A cysteine lay midway along a strand of the target, an ester cyclase, with a helical surface to one side and arginine-bearing strands to the other. A nanobody was modelled against this site.

Target sequence: MSTIQEANKARIREFVQVVQNQQDVEACDRFFSPDFVNPDIEKVLATGKGETESFKDHVDGDKVLHRMLFRAFPDIRVSILDMAADGDKVWTMKRFQGTHLGPWMDVQPTGRSMCFEVVDIMRLQDGMIMDHQMVSTFERMVEHLRA

Starting nanobody: DVQLVESGGGLVQAGGSLRVSCAASGRTSSVLLYGWFRQAPGKEREFVAAIDPEDSTTYYADSVKGRFTISRDSAKNTVYLQMNSLKPEDTAVYYCAALVPRGFVFLDDKDDYNYWGQGTQVTVSS

In silico complex, binder last:
């Protein structure tokens, strides 16, 4: 594994610690390129589902998403279960744990504690996150909260 | 992969105390939570308490908060449920359970726990 790949993995670990575990949303500016693209951001921030915020770019969209998450699960913790680097991409398997103490869109708080999994694929250039793809169990978990 | 053995059940008068224990063995490194559930006759198994073995974070059902304490001895890999101020409605078979997550899980949902002990009877006389 190259020195650049080790540095990329270290940047993602730092992002998880600072932005996700310490809940320092404004620190996204230190990790994401101004050109950052998350193809799913508009789908995730669906208009009319109880949370409607405009965002000027995808970095700002990611901040909105994190604020929504921290409002719904104020005690959320993120564990890195595994990481792999391939070329300029870092694949990170994460576990999110928290208690549903605030609203998530149209879903009112249930008080239930829960855990879900995410695989993030982030491409880095010069230590900055350029794009993001993910696969997660979060949406299915939210549907169980509605039931 | 995970074996759980409960002990310490018995008969106690209302207002009394009892501690049940759960010895865990096997592939325990993947366990997210150890939990206690209970089942009274004619009722569904219900969540009582859970503990995260990594950081000792605890979770309780509302019906037992302030009366029951879950704890763990990491050296013995044994989970305890200290039950104080017992009431007749606490009468049940108490089951130890272990949660190894797949996908998403709810910590109070019996169907998300993968491994179970055989249970220990707790009877609270009025």
């Amino acid at each position: 594994m190259s020195t650049i790949q080790e540095a990329n993995k270290a940047r993602i670990r730092e992002f998880v610690q600072v932005v996700q575990n310490q809940q320092d949303v404004e620190a996204c500016d230190r990790f994401f390129s101004p050109d950052f693209v998350n193809p799913d951001i508009e789908k995730v921030l669906a208009t009319g589902k109880g949370e409607t915020e405009s965002f000027k770019d995808h970095v700002d969209g990611d901040k909105v998403l994190h604020r929504m998450l921290f409002r719904a699960f104020p005690d959320i913790r993120v564990s890195i279960l595994d990481m792999a680097a391939d070329g300029d991409k870092v694949w990170t398997m994460k576990r999110f744990q928290g208690t549903h103490l605030g609203p998530w869109m149209d879903v009112q708080p249930t008080g239930r504690s829960m855990c879900f999994e995410v695989v993030d694929i982030m491409r880095l250039q010069d230590g900055m996150i350029m794009d993001h793809q993910m696969v997660s169990t979060f949406e299915r978990m939210v549907e169980h909260l509605r039931a | 992969d995970v074996q759980l053995v409960e002990s310490g059940g018995g008969l106690v008068q209302a207002g009394g105390s009892l501690r049940v224990s759960c010895a865990a063995s096997g592939r325990t490194s993947s366990v997210l939570l150890y939990g206690w559930f209970r089942q009274a006759p004619g009722k569904e198994r219900e969540f009582v308490a859970a503990i995260d073995p990594e950081d000792s974070t605890t979770y309780y059902a509302d019906s037992v908060k302030g009366r029951f304490t879950i704890s763990r001895d990491s050296a013995k890999n044994t989970v305890y449920l200290q039950m104080n101020s017992l009431k007749p409605e606490d009468t049940a078979v108490y089951y130890c359970a272990a949660l190894v997550p797949r996908g998403f899980v709810f910590l109070d949902d019996k169907d998300d726990y993968n491994y179970w002990g055989q249970g220990t009877q707790v009877t609270v006389s009025s």

All structures and binding outcomes here were computed, and none was checked by experiment. Numbering runs sequentially along each chain, without an antibody scheme.

At the start, the binder's CDR3 ran alongside the cysteine's strand, with G103, V105 and L107 hydrogen-bonded, backbone to backbone, to target E117, C115 and S113. The intervening F104 and F106 reached toward the helix, and D108 paired with target R112.

The first candidate carried D55N in CDR2, where the aspartate had formed a salt bridge with target R77. Predicted binding held steady. The asparagine made no lasting contact, suggesting that this bridge was dispensable. The parent sequence, meaning the best design so far, stayed unchanged.

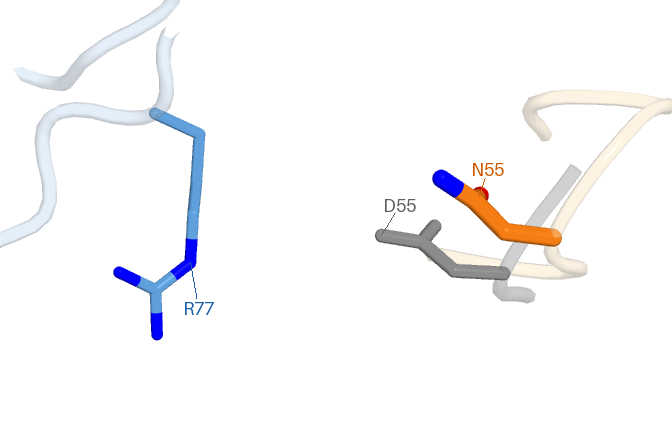
D55N beside target R77, with the old side chain in gray, the new one in orange and the target in blue. Here and below, any dashes link polar atoms that lie close in one sampled model; a bond that most other predictions lack is treated as absent in the text.

D52N neutralized the other CDR2 aspartate bridged to target R77. In silico it looked like a wash, and D52 stayed. The asparagine only grazed target R77 and Q97. Perhaps either aspartate could cover for the other, though they were never removed together.

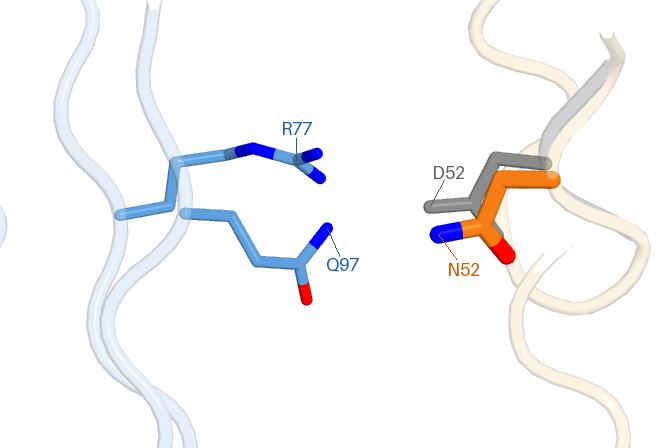
D52N with target R77 and Q97.

V105A shortened a CDR3 residue that both rested against target C115 and bonded to its backbone. Per the model, it probably enhanced recognition, and it entered the parent sequence. Alanine kept the backbone bond while giving up the packing. A methyl group may have fitted between the closely paired chains more comfortably than branched valine.

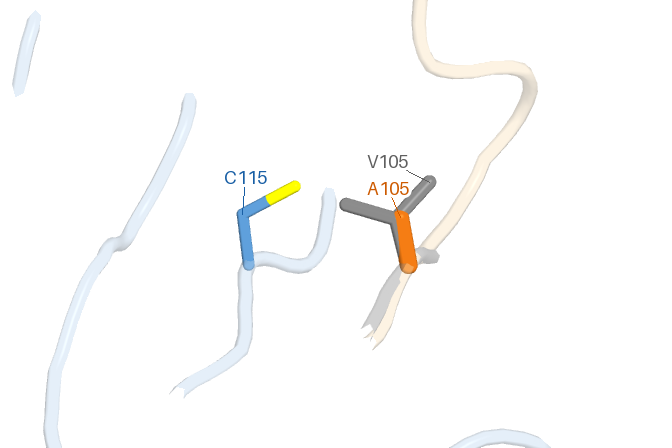
V105A with target C115.

Next came P53T, at a CDR2 proline with no persistent target contact. Modelled binding rose, and the substitution was carried forward. Threonine had no stable partner either, but binder L32 shifted from target C115 to Q97, and the backbone of binder G103 gained a further hydrogen bond to target E117. The benefit was presumably indirect, with the loops settling differently once freed from proline.

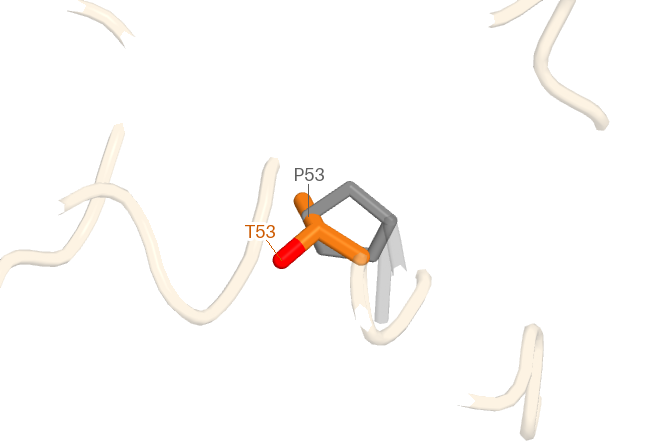
P53T, with no target residue near enough to be drawn.

T57G removed a CDR2 side chain that just brushed target R77. The prediction came out about even, so T57 remained. Glycine lost that glancing contact, which had apparently contributed little.

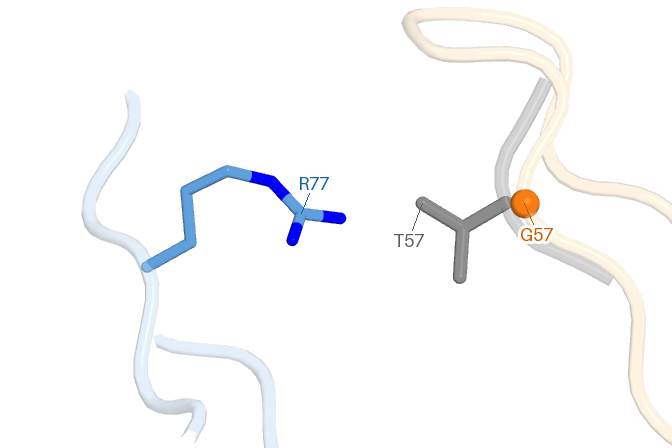
T57G with target R77.

In CDR1, L32I reshaped a leucine lying against target R95 and Q97. The model suggested impaired recognition, and leucine was retained. Isoleucine still met R95 but lost Q97, plausibly because branching nearer the backbone left it less able to span both side chains.

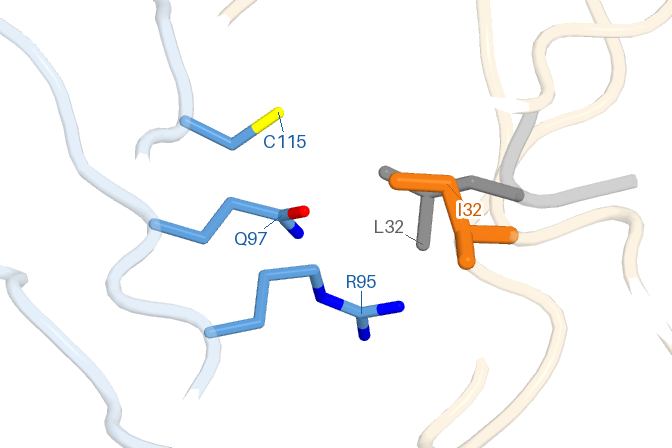
L32I with target R95, Q97 and C115.

S56G altered a CDR2 serine that had no regular partner on the target. Computed binding stayed level, and the parent sequence stood. Glycine found no partner either, consistent with a position outside the interface.

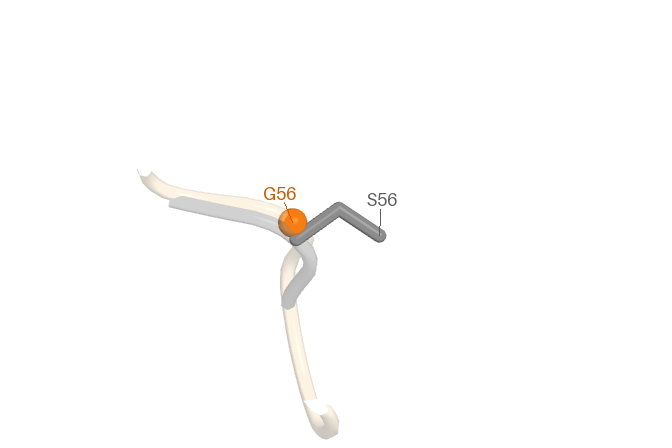
S56G, with no target residue close enough to show.

A105F put an aromatic ring where alanine had made only its backbone bond to target C115. In silico this looked like a downgrade, and it was dropped. Phenylalanine kept the bond and leaned on C115, but binder P101 came off that cysteine, while binder L32 and L107 lost target Q97 and M114, respectively. The ring seemed to win its contact by displacing its neighbours.

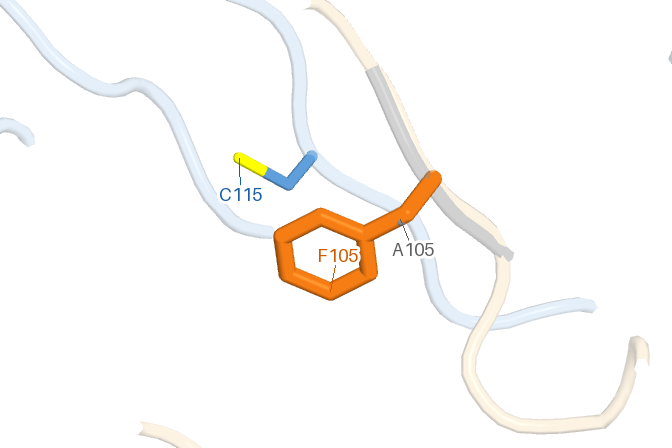
A105F with target C115.

G103T added a side chain to the glycine whose backbone bonded to target E117 and T137. Per the model, recognition probably suffered, so glycine stayed. Threonine packed against T137 and preserved the strand pairing, but the extra bond to E117 disappeared, as did the contact of binder L32 with target Q97. A side chain here may have nudged the loop out of position.

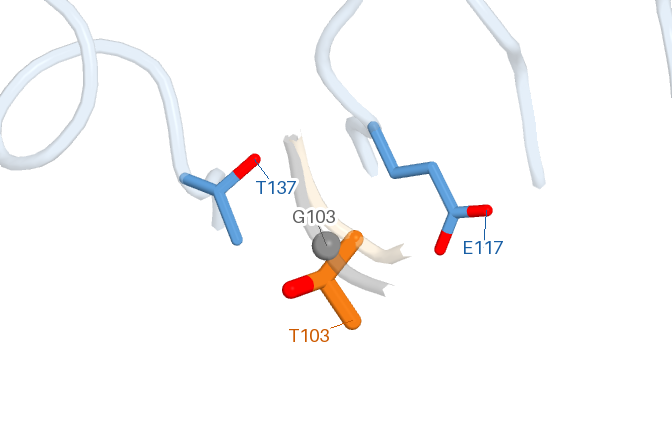
G103T with target E117 and T137.

G103D placed a charge on that same glycine beside target E117 and T137. Predicted binding fell, and the candidate was set aside. Aspartate rested on T137 and formed a salt bridge with target R140, yet incurred the same losses as threonine. The new charge pair apparently could not repay the cost of replacing glycine.

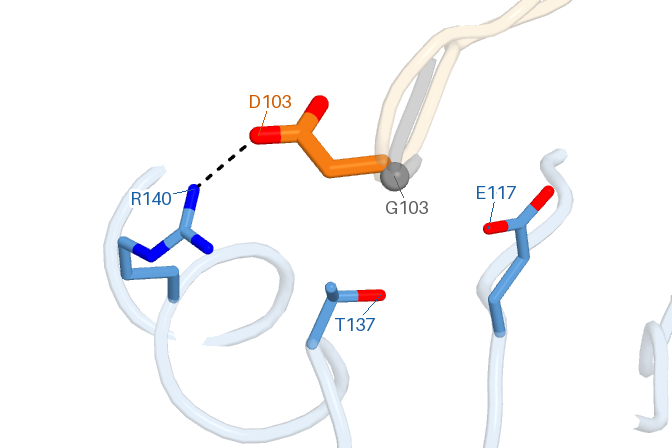
G103D with target E117, T137 and R140.

F106P replaced the ring nestled among target R112, M114, M141, H144 and L145. Computationally it was a severe downgrade, and F106 was kept. The model could not place this binder reliably, so there were no new contacts to read. Proline would both vacate a largely hydrophobic patch and constrain the paired backbone, and either might have been responsible.

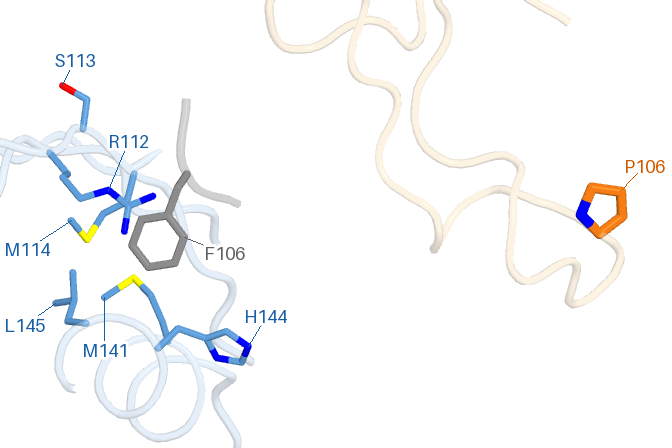
F106P laid onto the earlier design's pose, with target R112, S113, M114, M141, H144 and L145.

A105G stripped the methyl from the alanine paired with target C115. The model pointed to poorer recognition, leaving alanine in place. The backbone bond survived, but binder L107 slipped off target M114. With valine and phenylalanine also behind alanine, this position seemed to need a small side chain without glycine's flexibility.

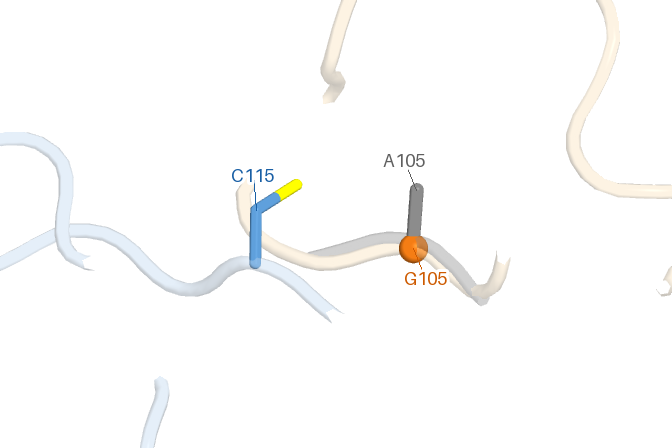
A105G with target C115.

F104I exchanged the ring lying against target F116, T137, R140, M141 and H144 for a branched aliphatic group. Modelled binding dropped, and the substitution was not kept. Isoleucine no longer touched F116 or H144, probably for lack of reach and a flat face. Binder P101 also lost target C115, and binder G103 its extra bond to target E117.

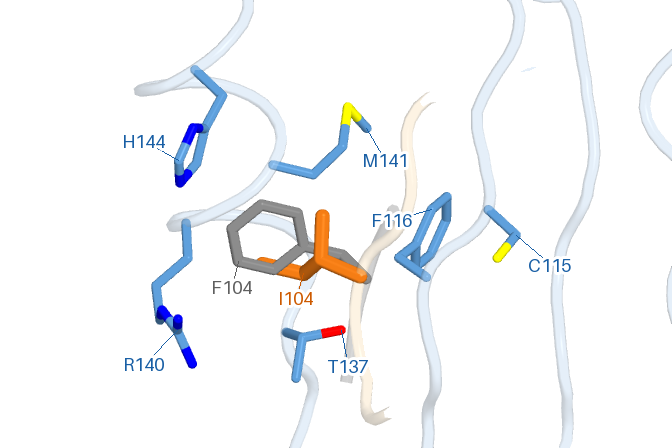
F104I with target C115, F116, T137, R140, M141 and H144.

F104Y added a hydroxyl to that same ring between target F116 and the helix. In silico it made little difference, and the parent sequence kept phenylalanine. Tyrosine reproduced all the packing, which supported the idea that the aromatic ring was what mattered.

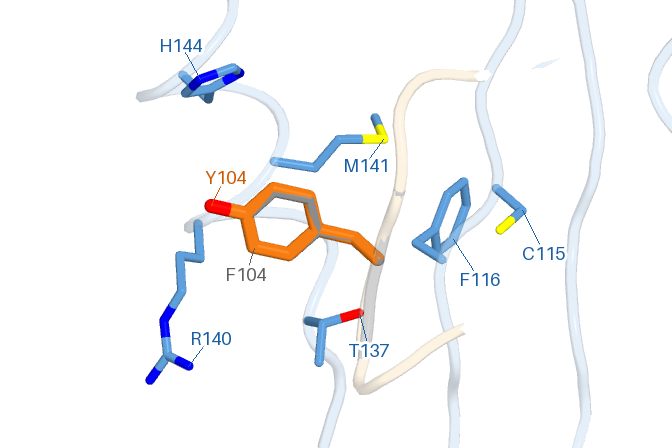
F104Y with target C115, F116, T137, R140, M141 and H144.

G103V gave a nonpolar side chain to the glycine bonded to target E117 and T137. By prediction it probably weakened recognition, and it was discarded. Valine lay against T137, but the extra E117 bond went, and binder L32 and P101 lost target Q97 and C115. Polar, charged and nonpolar replacements had all fallen short, implying a problem of space or backbone geometry.

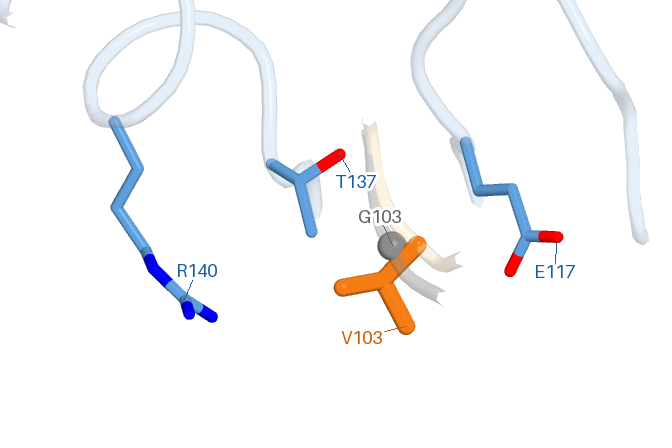
G103V with target E117, T137 and R140.

L107Y enlarged a leucine that bonded to the backbone of target S113 and lay across S113 and M114. Predicted binding rose, making this the new parent sequence. Tyrosine held those contacts, extended onto target C115 and hydrogen-bonded to target Q97. A ring with a polar tip could evidently cover one strand while reaching the next, which seemed to outweigh losing the extra bond from binder G103 to target E117.

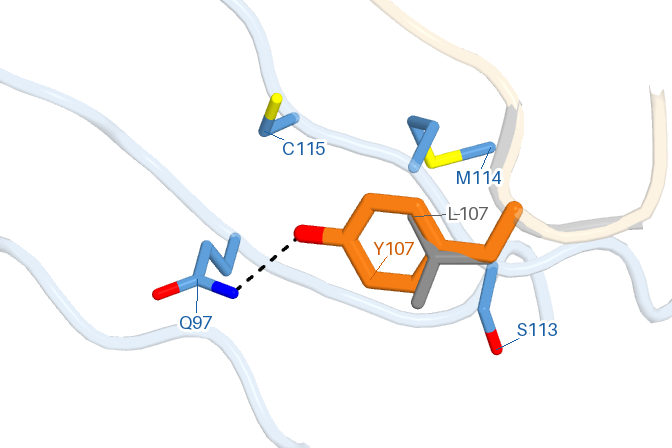
L107Y with target Q97, S113, M114 and C115.

Y107I put isoleucine in place of the tyrosine spanning target Q97 and S113 through C115. In silico it looked like a step down, so tyrosine stayed. Isoleucine retained the backbone bond and the packing on S113 and M114 but missed C115 and Q97, much as leucine had. That again suggested a benefit from tyrosine's reach, without separating ring from hydroxyl.

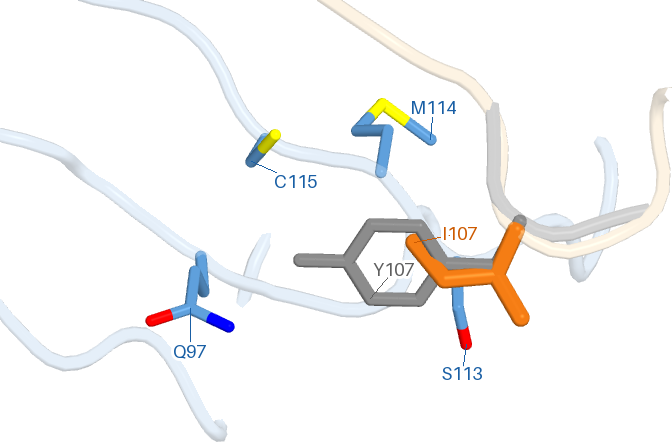
Y107I with target Q97, S113, M114 and C115.

The best design combined V105A, P53T and L107Y. It was predicted to be far better than the start, with a confidently modelled interface.

Final nanobody: DVQLVESGGGLVQAGGSLRVSCAASGRTSSVLLYGWFRQAPGKEREFVAAIDTEDSTTYYADSVKGRFTISRDSAKNTVYLQMNSLKPEDTAVYYCAALVPRGFAFYDDKDDYNYWGQGTQVTVSS

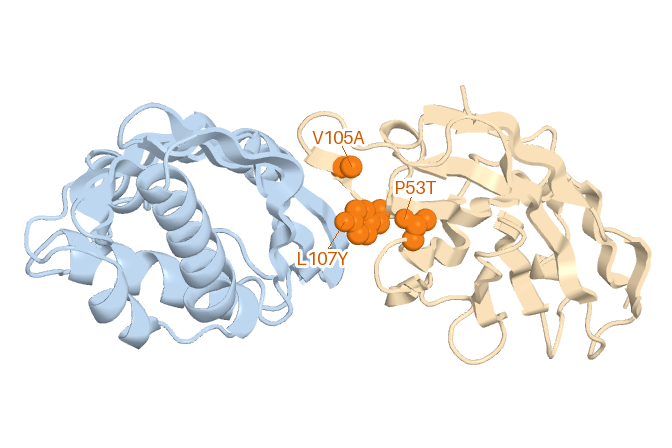
The whole final complex, with the target in pale blue, the binder in pale orange and the side chains changed from the start as orange spheres.

The predictions favored a binder whose CDR3 paired with the target strand from S113 to E117 while alternating small and aromatic residues: glycine at 103, phenylalanine or tyrosine at 104, alanine at 105 and phenylalanine at 106. Beyond these they preferred tyrosine at 107, reaching target Q97, along with leucine over isoleucine at 32 and threonine over proline at 53. Acidic binder residues met the surrounding arginines, with D52 and D55 at target R77, E54 at R95 and D108 at R112, although either bridge to R77 could be spared on its own. The changes to avoid, by these predictions, were a side chain at 103, bulk or glycine at 105, aliphatic replacements for the rings at 104 and 107, and above all proline at 106.